Side chains at a nanobody interface with the toxin YoeB

The target is YoeB, the ribonuclease toxin of a bacterial toxin-antitoxin pair. The site considered here lies near its amino terminus, where a short strand and the helices that follow it present aromatic and aliphatic side chains among polar and charged ones.

Target sequence: MRISFTSHAWGDYTYWAESDRKMVKRINKLIDDTMRDPFKGIGKPEPLKGDLSGYWSRRIDDTHRLVYKPTDDELIIVQARYHY

Starting nanobody sequence: EVQLVESGGGVVQPGGSLRLSCAASGFTVSDDTMYWYRQAAGIERELIAAILVGGGTAYVDSVKGRFTISRDNSENTMYLQMNSLRAEDTGLYYCATMAQLGGGPYEIYWGQGTLVTVSS

Structure prediction before any mutation:
């Protein structure tokens, strides 16, 4: 399964890679676990509602969330910094 | 001790292809996320591709569909296949990894870079 980042999410990911290496390590672990099972695992995965229906969230920490949409062929990452 | 050595850079015409290699020592390429960055003259280094421990790959929009990151665990080497090269792809290409040695801090490790020049 392929990972796809939106431009916003790639900016979030790049920010962490350059500024807080522990945070990018956590995000990579979350992405790997999400690739294994998009709906169960670390970070308290939960479905989102309303305009974000079809998207899921996992906790990076108290402040930050990984927001993603799983599809058959790819995992789409739409956010990796702040809360939605 | 972690070492990363890039090779495979060179001069190529627009539309051409190159394959970059990143030979790793001091760690196993499948144990940590590995990255390709590039740096054009006068610009900050840009993350362009990643390969995660689980095998997932990600790319910046400007290289999607043209570049492919991969690794060969038997050779302890990461690769970047670059197709349909453009003048904008000219720059110094670095491989990198982020790892934690012993009880120390989580650090980023860089290679020295390999130069890619796309010119007609």
């Amino acid at each position: 399964m392929r990972i796809s980042f939106t431009s916003h999410a790639w900016g979030d990911y790049t920010y962490w890679a350059e500024s807080d290496r522990k945070m990018v390590k956590r995000i990579n672990k979350l992405i790997d676990d999400t690739m294994r099972d998009p709906f169960k695992g670390i970070g308290k995965p939960e479905p989102l509602k309303g305009d974000l229906s079809g998207y899921w969230s996992r906790r990076i920490d108290d402040t930050h969330r990984l927001v993603y949409k799983p599809t058959d062929d790819e995992l789409i990452i739409v956010q990796a910094r702040y809360h939605y | 001790e972690v070492q990363l050595v890039e090779s495979g850079g060179g001069v190529v015409q627009p539309g051409g292809s190159l394959r970059l290699s990143c030979a790793a020592s001091g760690f196993t390429v499948s144990d940590d996320t590995m990255y390709w960055y590039r740096q054009a003259a006068g610009i900050e280094r840009e993350l362009i591709a990643a390969i995660l421990v689980g095998g997932g790959t990600a790319y910046v929009d400007s290289v999607k569909g043209r570049f492919t990151i991969s690794r060969d665990n038997s050779e302890n080497t990461m690769y970047l296949q670059m197709n349909s090269l453009r003048a904008e792809d000219t720059g110094l290409y670095y491989c990198a990894t982020m790892a934690q040695l012993g009880g120390g801090p989580y650090e980023i490790y860089w290679g020295q870079g390999t130069l890619v020049t796309v010119s007609s």

Every structure here is modeled, and every verdict on binding is a prediction from that model, with nothing measured. Residues are numbered sequentially along each chain, without an antibody numbering scheme. Each candidate mutates the best nanobody so far, the incumbent, and is compared with it.

In the starting model, all three binding loops (CDR1, CDR2 and CDR3) and part of the framework meet the toxin. CDR1 hydrogen bonds to target Tyr13 and Asn28, while CDR2 lies against target Ile3, Phe5, Asn28, Ile31 and Asp32. CDR3 covers the region from target Ala17 to Lys25, and framework Leu47 and Val60 rest on target Trp10.

The first candidate, G54Y in CDR2, ranks far lower than the starting design. Binder Gly54 hydrogen bonds through its backbone to target Asp32, and with tyrosine there the model finds no reliable binding pose. Glycine allows backbone angles that other residues resist, so the mutation may distort the turn that presents this bond.

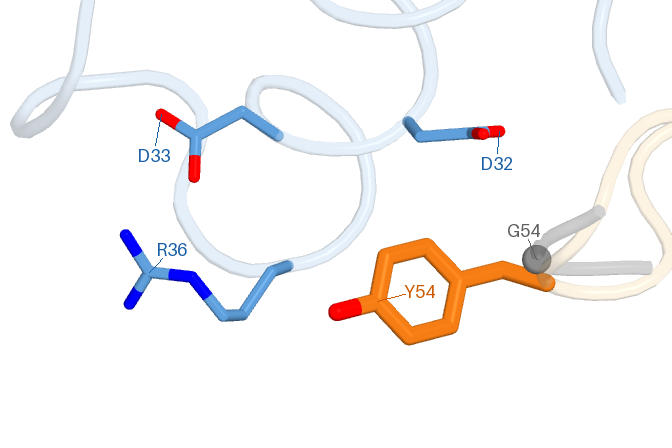
G54Y near target Asp32, Asp33 and Arg36, with the old residue in gray, the new side chain in orange and target residues in blue. Dashes in these pictures mark polar contacts in a single prediction; the discussion ignores those that don't recur across predictions.

With V53R, one position earlier, predicted affinity is much lower. Binder Val53 only grazes target Asp32. An arginine might be expected to pair with that carboxylate, but the mutant cannot be placed with confidence, and so slight an original contact does not explain the loss.

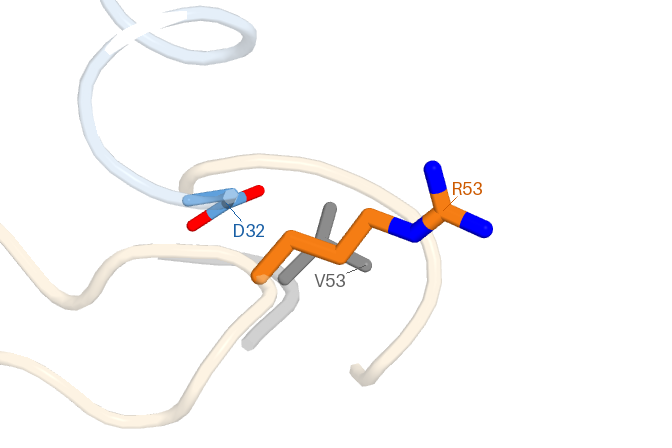
V53R beside target Asp32.

Y35R/G56I/Y106L changes all three loops and ranks far below the incumbent. Binder Tyr35 ordinarily hydrogen bonds to target Tyr13 and Asn28, Gly56 brushes target Ile3, and Tyr106 lies against target Arg21, Lys22 and Lys25. The candidate has no dependable pose. Losing two well-engaged aromatic rings is a plausible cause, although the three effects cannot be separated.

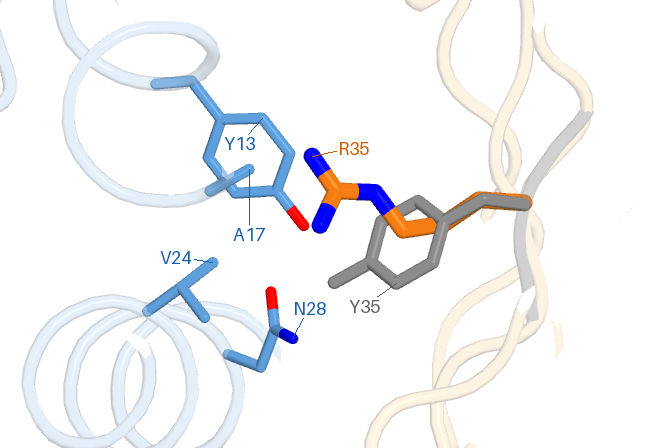
Y35R overlaid on the incumbent's pose, with target Tyr13, Ala17, Val24 and Asn28.

The mutation V53N also ranks far lower. The light touch of valine on target Asp32 gives way to an uncertain pose. Since arginine and asparagine both fare poorly despite their different sizes and charges, the branched, nonpolar valine may matter chiefly for the shape of CDR2.

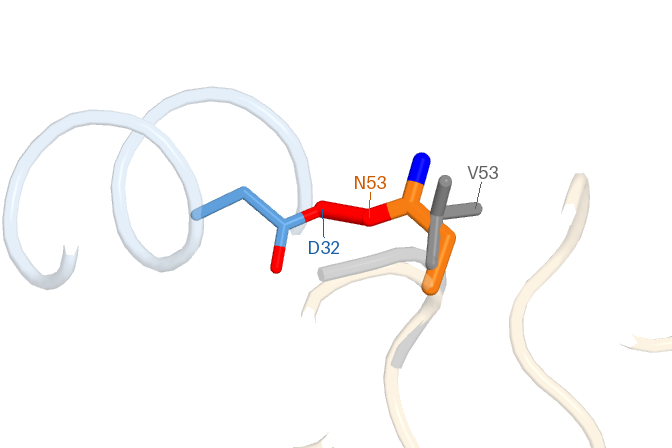
V53N beside target Asp32.

For Y35I/Y59F/Y106G, predicted affinity is far lower, and no clear binding mode emerges. Isoleucine cannot supply the hydroxyl that binder Tyr35 offers to target Tyr13 and Asn28. Glycine at 106 leaves no side chain to cover target Arg21, Lys22 and Lys25. Binder Tyr59 in CDR2 only skims target Trp10, so its replacement looks the mildest of the three, but it is not tested alone.

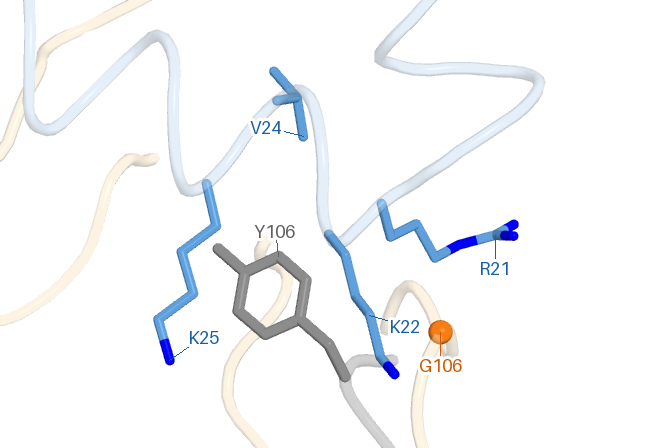
Y106G overlaid on the incumbent's pose, with target Arg21, Lys22, Val24 and Lys25.

The candidate G56Y ranks much lower than the incumbent. Binder Gly56 in CDR2 sits just within reach of target Ile3, and the tyrosine variant has no trustworthy placement. There may be too little room for a ring between the loop and the toxin's strand.

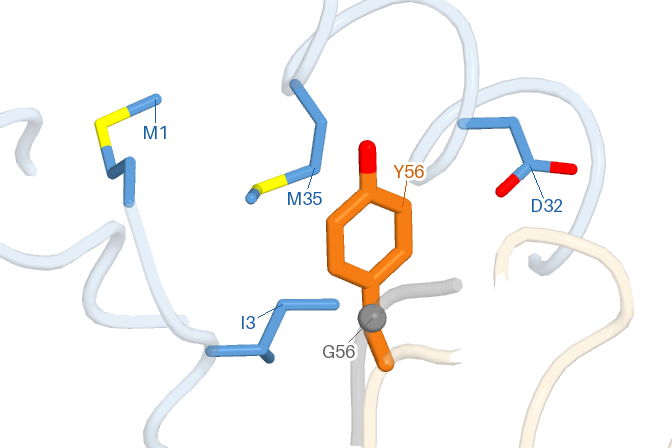
G56Y among target Met1, Ile3, Asp32 and Met35.

G56A adds only a methyl group at the same position and ranks lower, though less severely. The faint contact with target Ile3 is again replaced by an unresolved pose. Together, alanine and tyrosine suggest that this position needs the small size or backbone freedom of glycine.

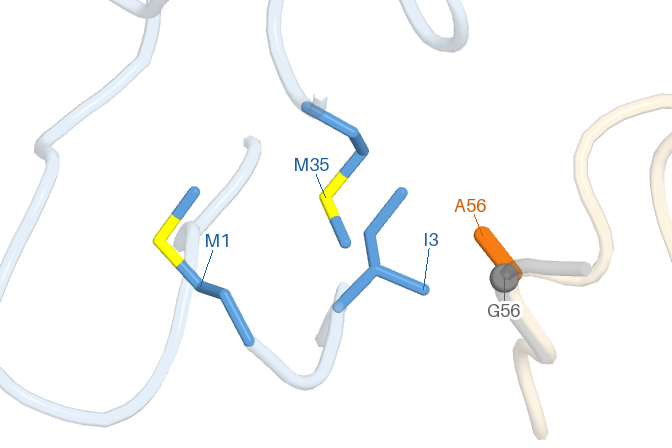
G56A near target Met1, Ile3 and Met35.

Predicted affinity falls sharply with T57L. Binder Thr57, also in CDR2, has only marginal contact with target Ile3, and the leucine variant does not settle convincingly on the toxin. The contacts offer no explanation for a drop this large.

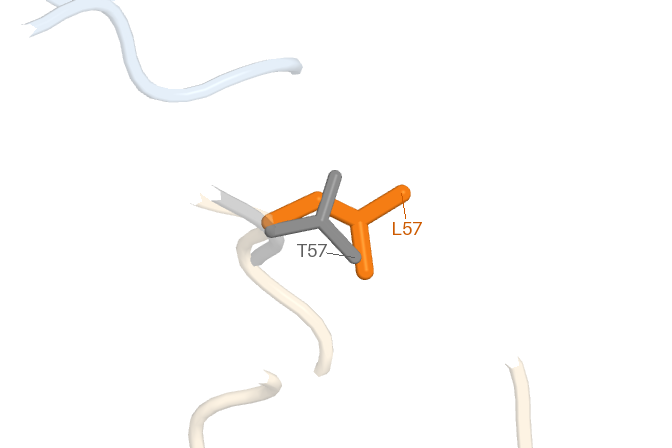
T57L overlaid on the incumbent's pose, with no target residue close enough to be drawn.

L52Y ranks far lower as well. Binder Leu52 in CDR2 nestles against target Asn28, Ile31 and Asp32, along one face of a helix. No reliable complex is predicted with tyrosine, whose longer, rigid ring probably fits this surface poorly.

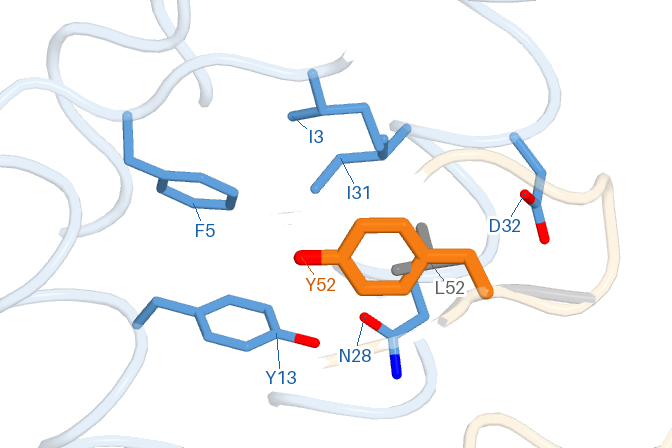
L52Y overlaid on the incumbent's pose, near target Ile3, Asn28, Ile31 and Asp32.

In CDR1, T33N gives a much lower predicted affinity. Binder Thr33 both hydrogen bonds to target Asn28 and presses against it, whereas the mutant's pose is uncertain. Asparagine can also form hydrogen bonds, which suggests that the reach and shape of threonine count along with its polarity.

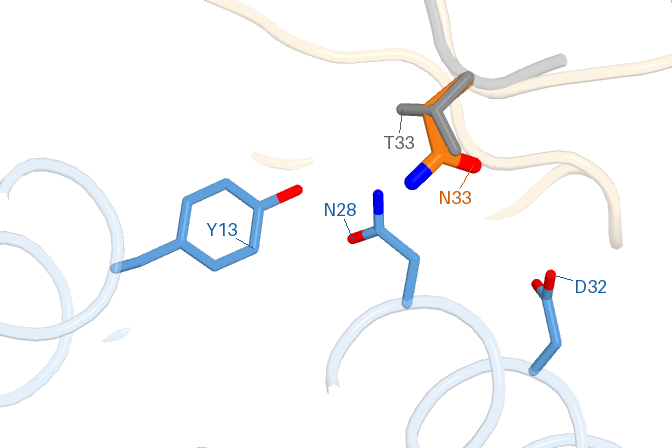
T33N overlaid on the incumbent's pose, with target Tyr13, Asn28 and Asp32.

In CDR3, Q100K ranks higher and becomes the incumbent. Neither glutamine nor lysine at binder position 100 keeps a lasting contact with the toxin. The new interaction appears in CDR1, where the binder's own Asp32 forms a salt bridge with target Lys25. The benefit therefore seems indirect, perhaps arising from a small shift of the loops.

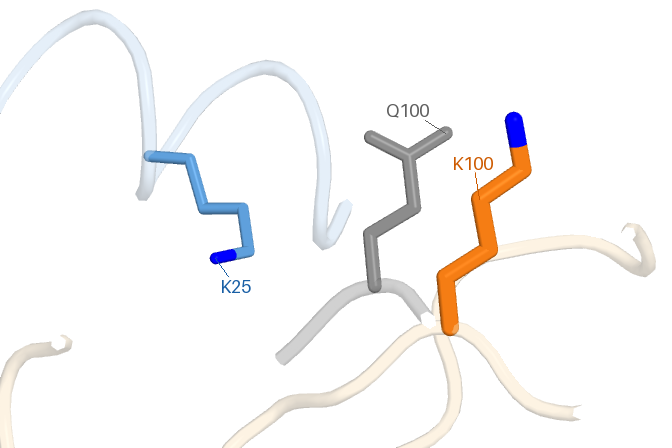
Q100K with target Lys25.

L52R, made with Lys100 in place, ranks far lower. In this incumbent, binder Leu52 touches target Ile3 as well as Asn28, Ile31 and Asp32, but the arginine variant lacks a credible pose. Burying a charge beside two isoleucines probably costs more than any pairing with target Asp32 could repay.

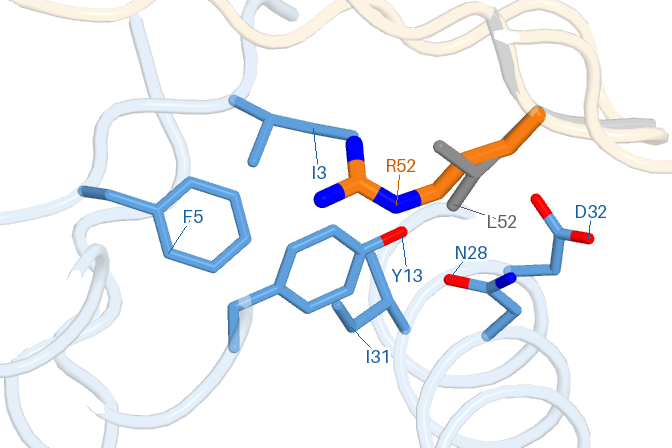
L52R overlaid on the incumbent's pose, near target Ile3, Asn28, Ile31 and Asp32.

The combination G54Q/T57S/I108V has a far lower predicted affinity and no well-defined complex. It alters the residue whose backbone bonds to target Asp32, a light contact with target Ile3, and the CDR3 isoleucine that leans on target Arg21. The earlier G54Y result makes loss of the glycine a reasonable suspect, without clearing the other two mutations.

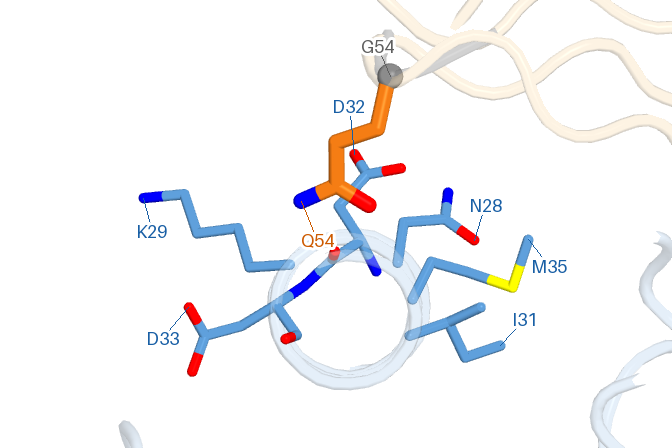
G54Q overlaid on the incumbent's pose, near target Asn28, Lys29, Asp32 and Asp33.

L52Y, now on the Lys100 background, again ranks far lower. The fit of leucine against target Ile3, Asn28, Ile31 and Asp32 gives way to a doubtful placement. The tyrosine and arginine results both point to a snug site suited to a medium-sized aliphatic side chain.

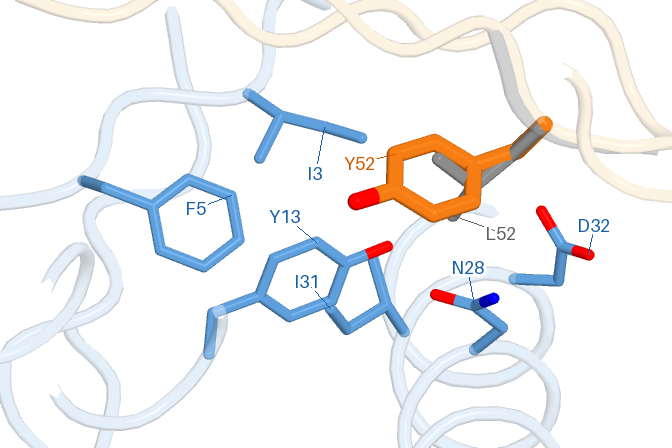
L52Y overlaid on the incumbent's pose, with target Ile3, Phe5, Tyr13, Asn28, Ile31 and Asp32.

With M98I in CDR3, predicted affinity is higher, and the mutation joins Q100K in the incumbent. Binder Met98 lies against target Ala17, Arg21 and Val24. Ile98 keeps the Arg21 contact, gives up the other two, and engages target Lys25 through both packing and a hydrogen bond from the binder backbone. Isoleucine branches close to the main chain and may hold the loop in a shape that favors this bond.

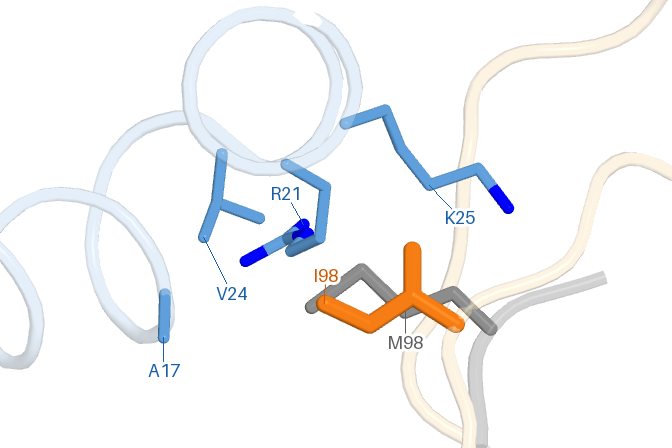
M98I among target Ala17, Arg21, Val24 and Lys25.

A58G/K100Q/I108R ranks higher and replaces the incumbent. In CDR2, Ala58 fits against target Ile3, Phe5 and Trp10, while Gly58 retains only glancing contact with the latter two. Binder position 100 returns to glutamine and still has no steady partner. At binder position 108, isoleucine's packing against target Arg21 is exchanged for an arginine hydrogen bond to the backbone of target Ala17. Framework Tyr37 also gains a hydrogen bond and packing with target Glu18. The new polar contacts may outweigh the lost packing, but no single mutation can be given the credit.

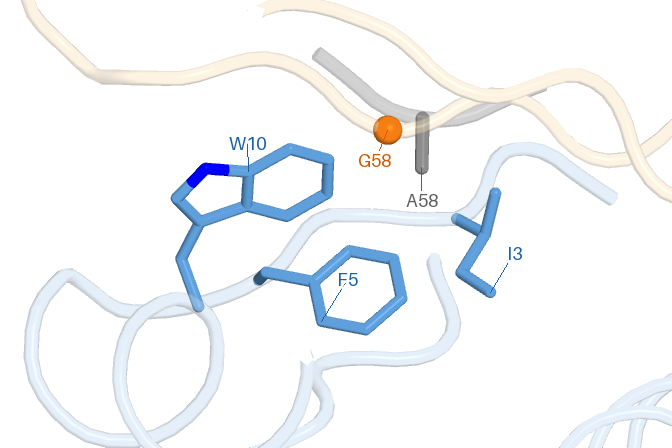
A58G near target Ile3, Phe5 and Trp10.

This candidate is the best of the series and ranks far higher than the start, with a confidently predicted interface. Because Gln100 is restored, its net mutations are A58G/M98I/I108R.

Final nanobody sequence: EVQLVESGGGVVQPGGSLRLSCAASGFTVSDDTMYWYRQAAGIERELIAAILVGGGTGYVDSVKGRFTISRDNSENTMYLQMNSLRAEDTGLYYCATIAQLGGGPYERYWGQGTLVTVSS

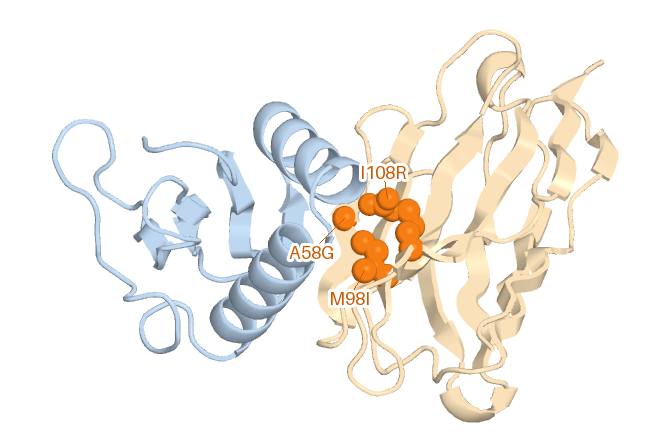
The whole final complex, with the target in pale blue, the binder in pale orange and the side chains that differ from the start as orange spheres.

Against this face of YoeB, the predictions favor well-placed hydroxyl groups beside compact hydrophobic packing. Binder Thr33 and Tyr35 hydrogen bond to target Asn28, with the tyrosine also engaging target Tyr13, while aliphatic Leu52 covers target Asn28, Ile31 and Asp32. The framework extends the modeled interface: nonpolar Leu47 and Val60 meet target Trp10, and polar Tyr37, Asp61 and Lys64 bond to target Glu18, Ser7 and the Phe5 backbone, respectively.

Around the target's basic patch of Arg21, Lys22 and Lys25, the favored binder has an aromatic Tyr106 and a branched Ile98 for packing, and an acidic Asp32 to pair with target Lys25. Binder Arg108 reaches the target backbone nearby, although it and Gly58 are supported only as part of a combination. The predictions argue against adding side chains at binder Gly54 or Gly56, placing a ring or a charge at 52, making Val53 polar, exchanging Thr33 for asparagine or Thr57 for leucine, and giving up Tyr35 and Tyr106 together. They favor preserving CDR2 from Leu52 through Thr57 and seeking gains where CDR3 meets the target's charged helical surface.